Mutations in a nanobody designed against a gamma-glutamylcyclotransferase family protein

The target is a gamma-glutamylcyclotransferase family protein from Gammaproteobacteria.

Target sequence: MSDRVFVYGTLRRGEVNHHLMSGAEYCGEHVTLPRYRMIHLGAYPGVVEGGNTAIVGEIYRVNGQQFTQLDRLEDYPRLYNRKLIPTPWGSAWIYTYRGVRNGRPVIPGGDWLGQQRPGPFSLY

Starting nanobody, numbered sequentially along the chain: QVQLQQSGGGLVQAGGSLRLSCAASGRTSSIHSVGWFRQAPGKEREFVGGIYIKSGDTTYADSVRGRFTISRDDAKATVYLQMNSLKPEDTAVYYCATVLVWYERGTKQVEAIWGQGTQVTVSS

Here is the predicted structure of the unmutated complex.
């Protein structure tokens, strides 16, 4: 059973929900194999399977209470599901988005922090 | 830039073996990981296995674990997929994909490059 999570959105360092990682051991940055798509959901991203994008994120080691809090944040299993992916620190959980994705902008670099966020002018 | 050339596919009887090659050329020092994927007619593309170049760590889909092995030849910038004990359900177009990671002025860049695909057909 893995106690590692791969976070790619609002839980990353400097993001609005990062306080939920307080006390968790930071393992390092990780880039996945290119089997995903990252979509822009407004205030947060979603990762879905079936695309050609590698996802950029961070690996943390969490305890059981923190893991429960992450499941609540992600509204698991309704809004997000989760699955194990390999990392240099062993298997880690990635949350995968289950909601409506039609018409949502794609984040082509797979890095929530590494792109300028869409604003009113990004549509042009 | 990086380009990928795949080779090694073909027709084989069930129980047989094939080795697929994914040869990279160009700025190969940027290669972070290589993944193998397959897509059978009428099915979604599925992950087969992958290797992280720096660590040498490999991972495999459950359907191929114990039968398929990923290896590499760093001097040739080539990754191999050794497929043993082949079954008719392994019939698919196989793709290799690389994740490139590099830094420009301190900014991480991530790109995925895909091979052209090679047909593997396993007859009963």

All structures and outcomes here are computed predictions that have not been tested experimentally.

The first variant changes the binder's V to L at position 34, V to A at position 99 and K to L at position 108. V34 grazes target L33, V99 rests against target L33, P34 and A54, and K108 forms a salt bridge with target E29. The predicted effect on binding is unfavorable. The variant cannot be placed reliably on the target. Less nonpolar bulk at 99 and the missing charge at 108 could both contribute.

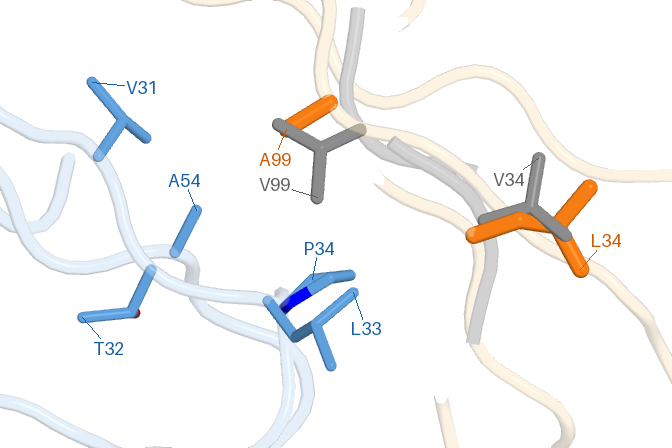
V to A at 99 and V to L at 34 near target L33, P34 and A54, with old side chains gray, new ones orange and target residues blue. Dashes in these pictures mark polar contacts in a single prediction; the description keeps to bonds found in a majority of the models.

The next variant makes T to S at position 59, V to F at position 101, Y to H at position 103 and V to D at position 110. On the target, T59 contacts P86, V101 contacts V31, Y103 brushes E29, and V110 lies against V31 and V56. According to the prediction, it binds worse than the starting design. No dependable pose emerges. Placing a charged aspartate against the target's valines is one plausible cost.

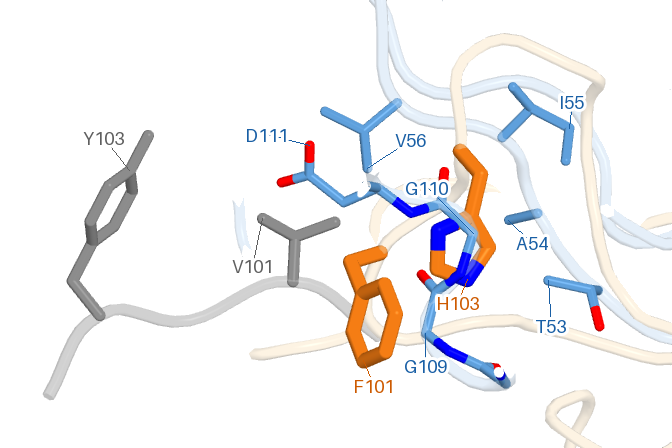
V to F at 101 and Y to H at 103, overlaid on the earlier pose, with target A54, I55 and V56.

Consider S to T at position 33, G to R at position 35, Y to L at position 52 and K to R at position 108. S33 and G35 lie at the edge of target L33, Y52 meets target H30 and P86, and K108 pairs with target E29. Together, these mutations are expected to weaken binding greatly. The model finds no convincing complex, perhaps because arginine needs far more room than glycine or because leucine cannot replace the aromatic ring.

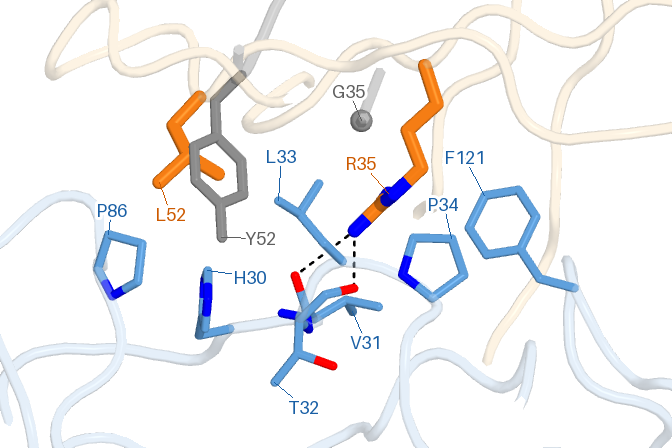
Y to L at 52 and G to R at 35, with target H30, L33 and P86.

The single mutation H to Y at position 32 replaces a CDR1 residue that only skims target V31. The computed consequence for complex formation is a gain, and this becomes the best design so far. Y32 hydrogen-bonds to target H30 and lies against both H30 and V31. Binder V99 also reaches V31, and binder Y103 gains a hydrogen bond to target E29. The longer aromatic side chain probably covers this target strand better than histidine does.

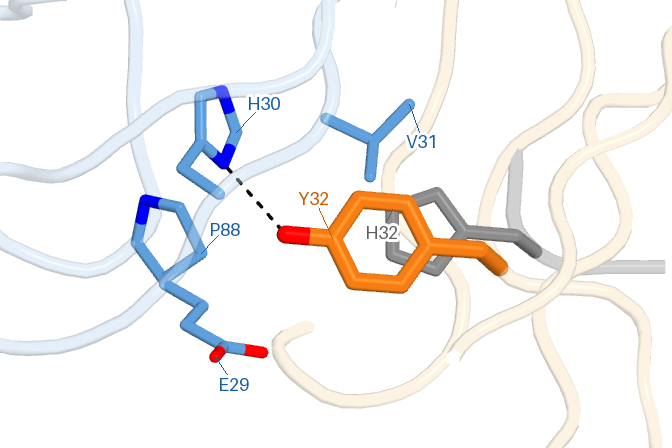
H to Y at 32, with target E29, H30 and V31.

With Y32 retained, the next variant introduces Y to R at position 52, K to R at position 108 and V to W at position 110. Y52 now touches target H30, L33 and P86 and hydrogen-bonds to H30 and the P86 backbone. K108 pairs with target E29, and V110 covers target V31 and V56. The predicted effect is strongly unfavorable, leaving no trustworthy pose. Arginine may suit the largely nonpolar site at 52 poorly, and tryptophan may be too large for 110.

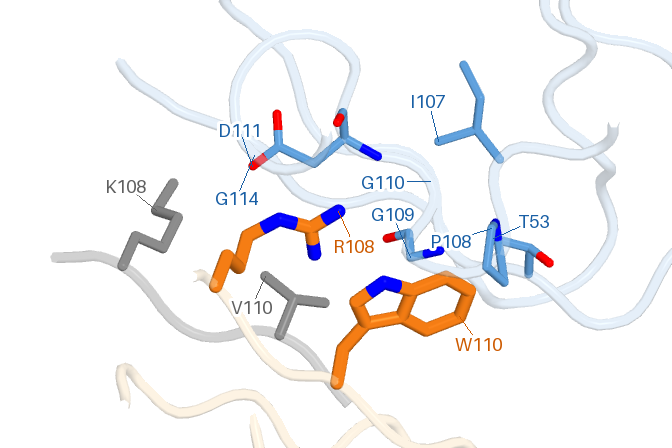
V to W at 110 and K to R at 108, overlaid on the earlier pose, with target G109, G110 and D111.

Another variant combines D to T at position 57, L to V at position 100 and V to P at position 110. D57 grazes target T87 and P88, L100 has no persistent target contact, and V110 sits on target V31 and V56. It is predicted to bind about as well as the best design so far and is not kept. The new residues behave much like the old ones, suggesting that a compact nonpolar side chain suffices at 110. Binder Y52 gains contact with target P88 and binder A112 with P34, while Y103 loses its bond to E29.

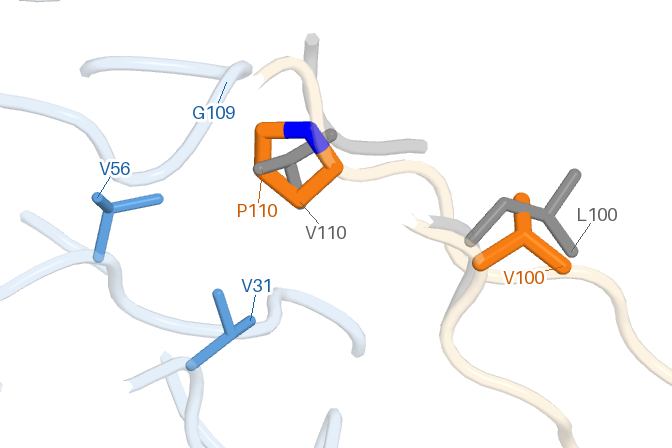
V to P at 110 and L to V at 100, with target V31 and V56.

Next come Y to G at position 32, V to E at position 99 and K to Y at position 108. Y32 engages target H30 and V31, V99 contacts target V31, P34 and A54, and K108 supplies the salt bridge to target E29. This combination is expected to worsen binding markedly. Its placement is uncertain, and each mutation has a possible cost: a lost ring, a charge in a nonpolar patch and a lost ion pair.

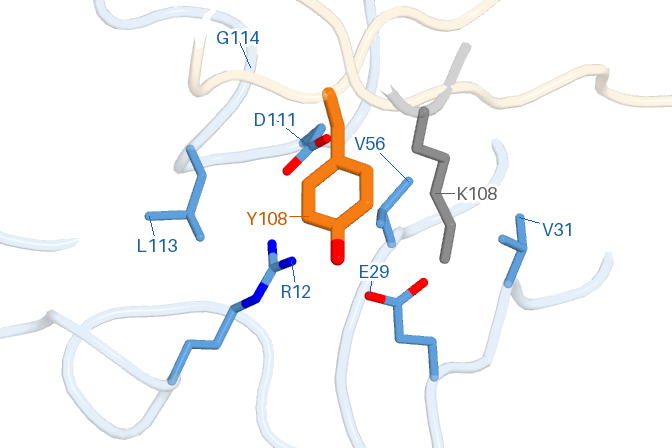
K to Y at 108, overlaid on the earlier pose, with target R12, E29 and D111.

The following variant carries G to R at position 35, Y to F at position 52 and K to I at position 108. G35 borders target L33, Y52 hydrogen-bonds to target H30 and the P86 backbone, and K108 pairs with target E29. The computed consequence is a large loss, with no credible binding geometry. Phenylalanine lacks the tyrosine hydroxyl, but crowding at 35 or the uncharged residue at 108 could equally be responsible.

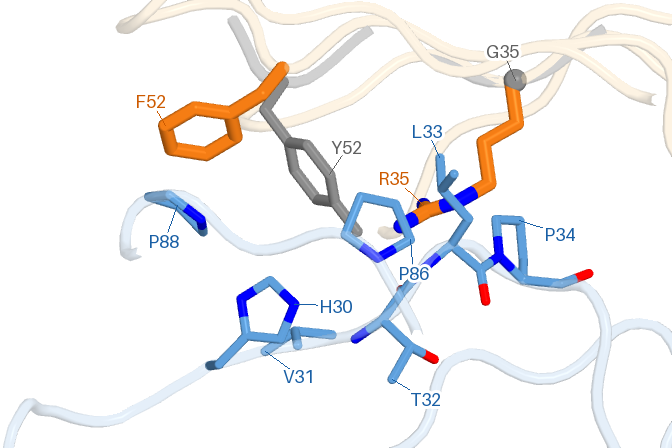
Y to F at 52 and G to R at 35, overlaid on the earlier pose, with target H30, L33 and P86.

A further variant makes Y to N at position 32, Y to W at position 52 and K to R at position 108. The outgoing residues contact target H30 and V31 (Y32), H30, L33 and P86 (Y52), and E29 (K108). The predicted effect is favorable, and all these mutations enter the best design so far. The pose shifts, N32 makes no lasting contact, and W52 lies against target H30 and P88. R108 forms salt bridges with target E29 and D111 and touches V56, although it also approaches the positive R12. Binder E44 pairs with target R37, and binder S33 and V99 meet target L33, with V99 leaving V31. The broader ring and extended ion pairing may outweigh the loss of Y32, though their effects are not separated.

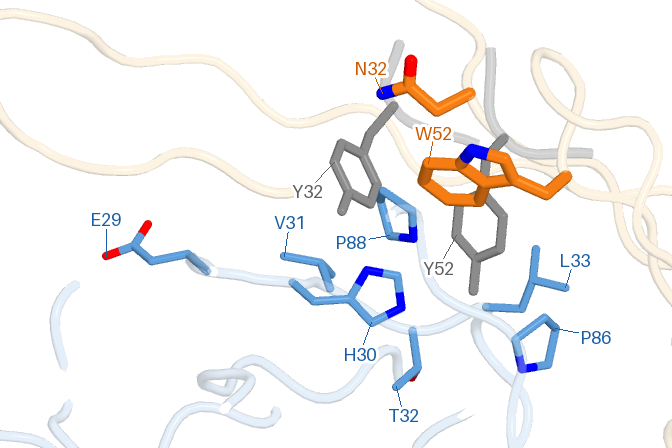
Y to W at 52 and Y to N at 32, with target H30, V31 and P88.

That design then receives N to Y at position 32, D to L at position 57, T to I at position 107 and A to T at position 112. N32, D57 and T107 have no consistent target contacts, while A112 touches target P34. According to the prediction, this variant binds far better, and it becomes the best design so far. Y32 rests on target V31 and hydrogen-bonds to its backbone, and L57 covers target P86, T87 and P88. I107 remains uninvolved, and T112 stays on P34. Binder W52 trades P88 for target T32 and a hydrogen bond to the V31 backbone. Binder R45 bonds to target N52, while the E44 salt bridge and the S33 contact disappear. Burial of nonpolar surface by Y32 and L57 is a likely contributor, although no mutation is tested alone here.

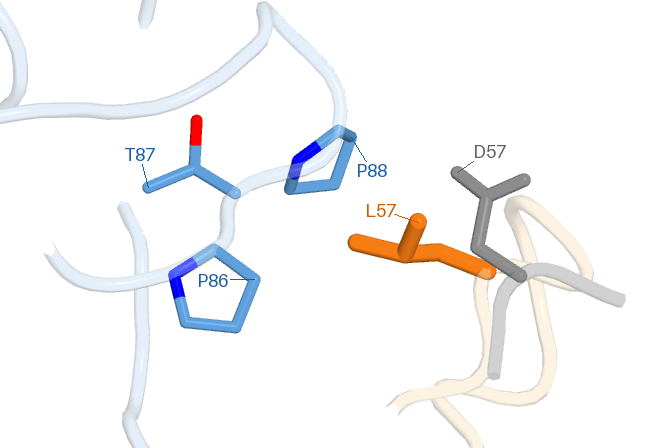
D to L at 57, with the old binder overlaid on the new pose, beside target P86, T87 and P88.

Now consider G to R at position 35, S to G at position 55 and L to A at position 57. G35 adjoins target L33, S55 touches target P88, and L57 spans target P86 to P88. These mutations are expected to weaken binding sharply, and no reliable complex is found. Shortening both CDR2 side chains would uncover the proline-rich patch, in addition to any crowding at 35.

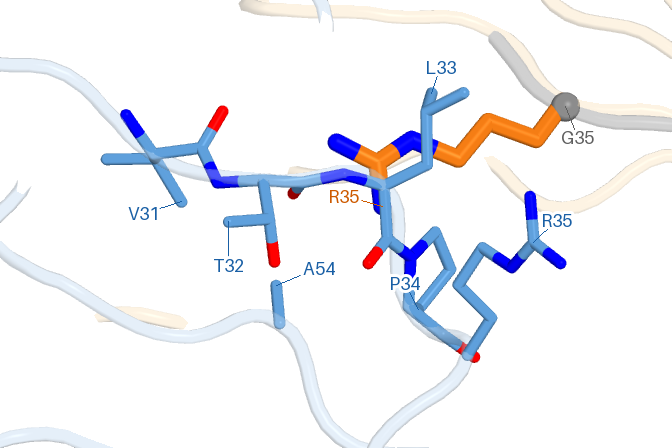
G to R at 35, overlaid on the earlier pose, with target L33, P34 and R35.

S to R at position 55 alone replaces the small residue beside target P88. The computed consequence for complex formation is a large loss. R55 still touches P88 and even hydrogen-bonds to its backbone, while binder Y32 gains a bond to target H30 and binder V99 reaches V31. However, binder W52 moves toward P88 and loses target T32 and its bond to the V31 backbone. That rearrangement may be costly, but the contacts do not fully explain so large a drop.

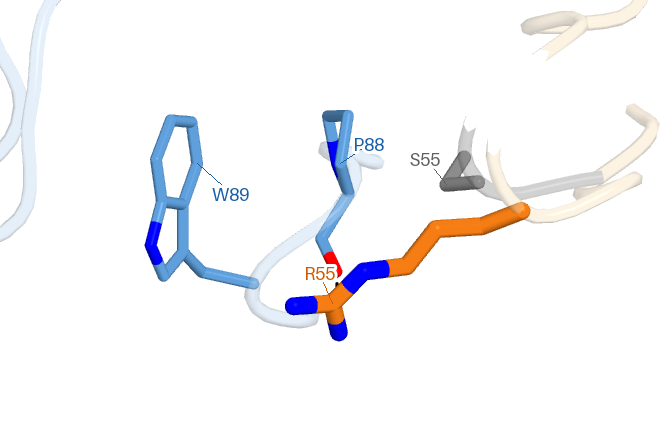
S to R at 55, with target P88 and W89.

The next variant has G to E at position 50, L to Y at position 57, T to L at position 59 and V to W at position 99. On the target, G50 grazes L33, L57 covers P86 to P88, T59 touches P86, and V99 meets P34 and A54. The predicted effect is strongly unfavorable. The binder has no well-defined placement, possibly because every mutation adds bulk to a closely fitted surface.

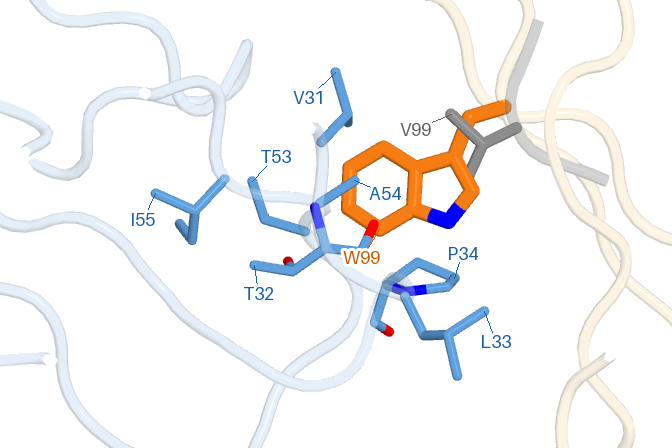
V to W at 99, overlaid on the earlier pose, with target L33, P34 and A54.

G to R at position 35 is then made by itself, at the glycine that lightly touches target L33. The prediction is that this variant binds far worse than the best design so far, and it yields no dependable pose. There is probably no room for a long, charged side chain here. This mutation could also account for the earlier losses in variants containing it, so those say little about their other mutations.

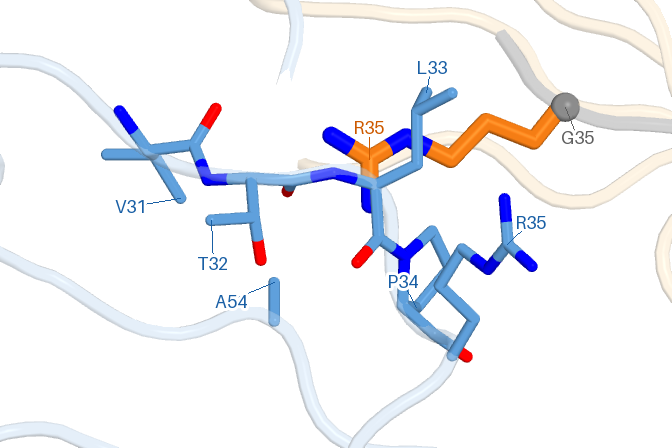
G to R at 35, overlaid on the earlier pose, with target V31, L33, P34 and A54.

Consider L to I at position 57, where leucine lies across target P86, T87 and P88. This mutation is expected to worsen binding. I57 keeps only P88, and the neighbors rearrange as they do with R55, so binder W52 again loses target T32 and its bond to the V31 backbone. Because the two side chains are isomers, shape is the likely cause: isoleucine branches nearer the backbone and seems to cover the patch less well.

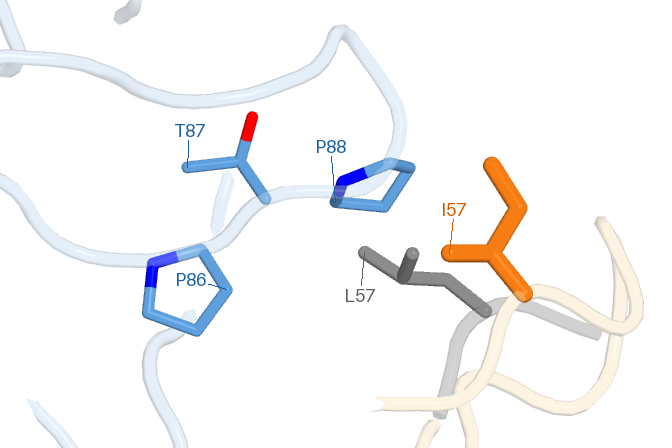
L to I at 57, with target P86, T87 and P88.

Another variant joins Y to W at position 32, G to K at position 35, G to L at position 50 and R to E at position 108. Y32 engages target V31, both glycines border target L33, and R108 pairs with target E29 and D111. The computed consequence is a large loss, without a credible pose. The reversed charge would face acidic partners, and the new side chains at 35 and 50 may crowd L33.

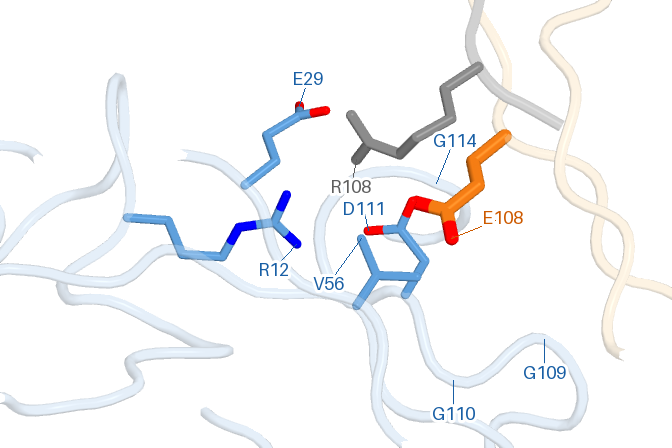
R to E at 108, overlaid on the earlier pose, with target R12, E29 and D111.

Y to F at position 103 removes the hydroxyl from a CDR3 residue that hydrogen-bonds to target E29. The predicted effect is roughly neutral, and Y103 is retained. F103 has no persistent target contact, so the bond appears to contribute little, perhaps because water can replace it.

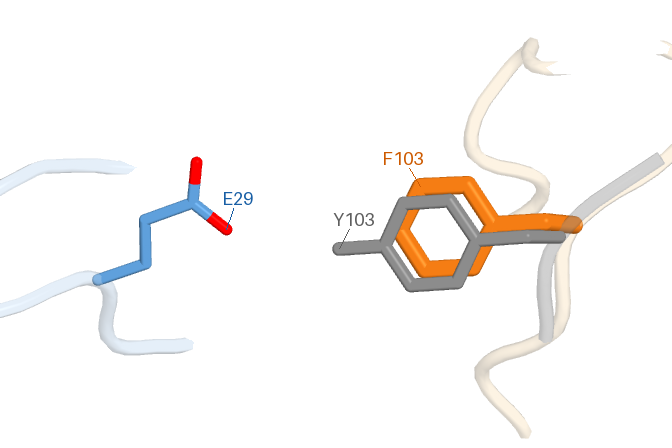
Y to F at 103, with target E29.

The best design overall carries Y32, W52, L57, I107, R108 and T112 in place of the starting residues. It has a confidently modelled interface and is predicted to bind far better than the starting nanobody.

Final sequence: QVQLQQSGGGLVQAGGSLRLSCAASGRTSSIYSVGWFRQAPGKEREFVGGIWIKSGLTTYADSVRGRFTISRDDAKATVYLQMNSLKPEDTAVYYCATVLVWYERGIRQVETIWGQGTQVTVSS

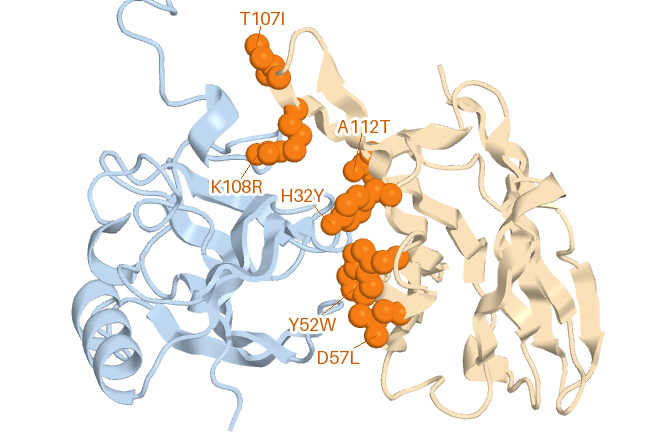
The final complex, with the target pale blue, the binder pale orange and side chains that differ from the start as orange spheres.

For this target, the predictions favor aromatic binder residues along the stretch from H30 to L33, with tyrosine at 32 and tryptophan at 52 both reaching the V31 backbone. They favor leucine over isoleucine at 57 to cover target P86 to P88, flanked by small S55 and T59. A positive residue at 108, arginine in the best design, complements target E29 and D111, although its contribution is never isolated. Compact nonpolar residues at 99 and 110 suit target P34, A54 and V56, while the unchanged framework residues F37, F47, R45 and W114 contact target L33 to R35 and N52. The hydroxyl at 103 appears optional. The clearest things to avoid are arginine in place of G35 or S55. With less certainty, since these changes come only in combination, the predictions also disfavor bulk at 50, large or acidic residues at 99 and 110, and loss of the positive charge at 108.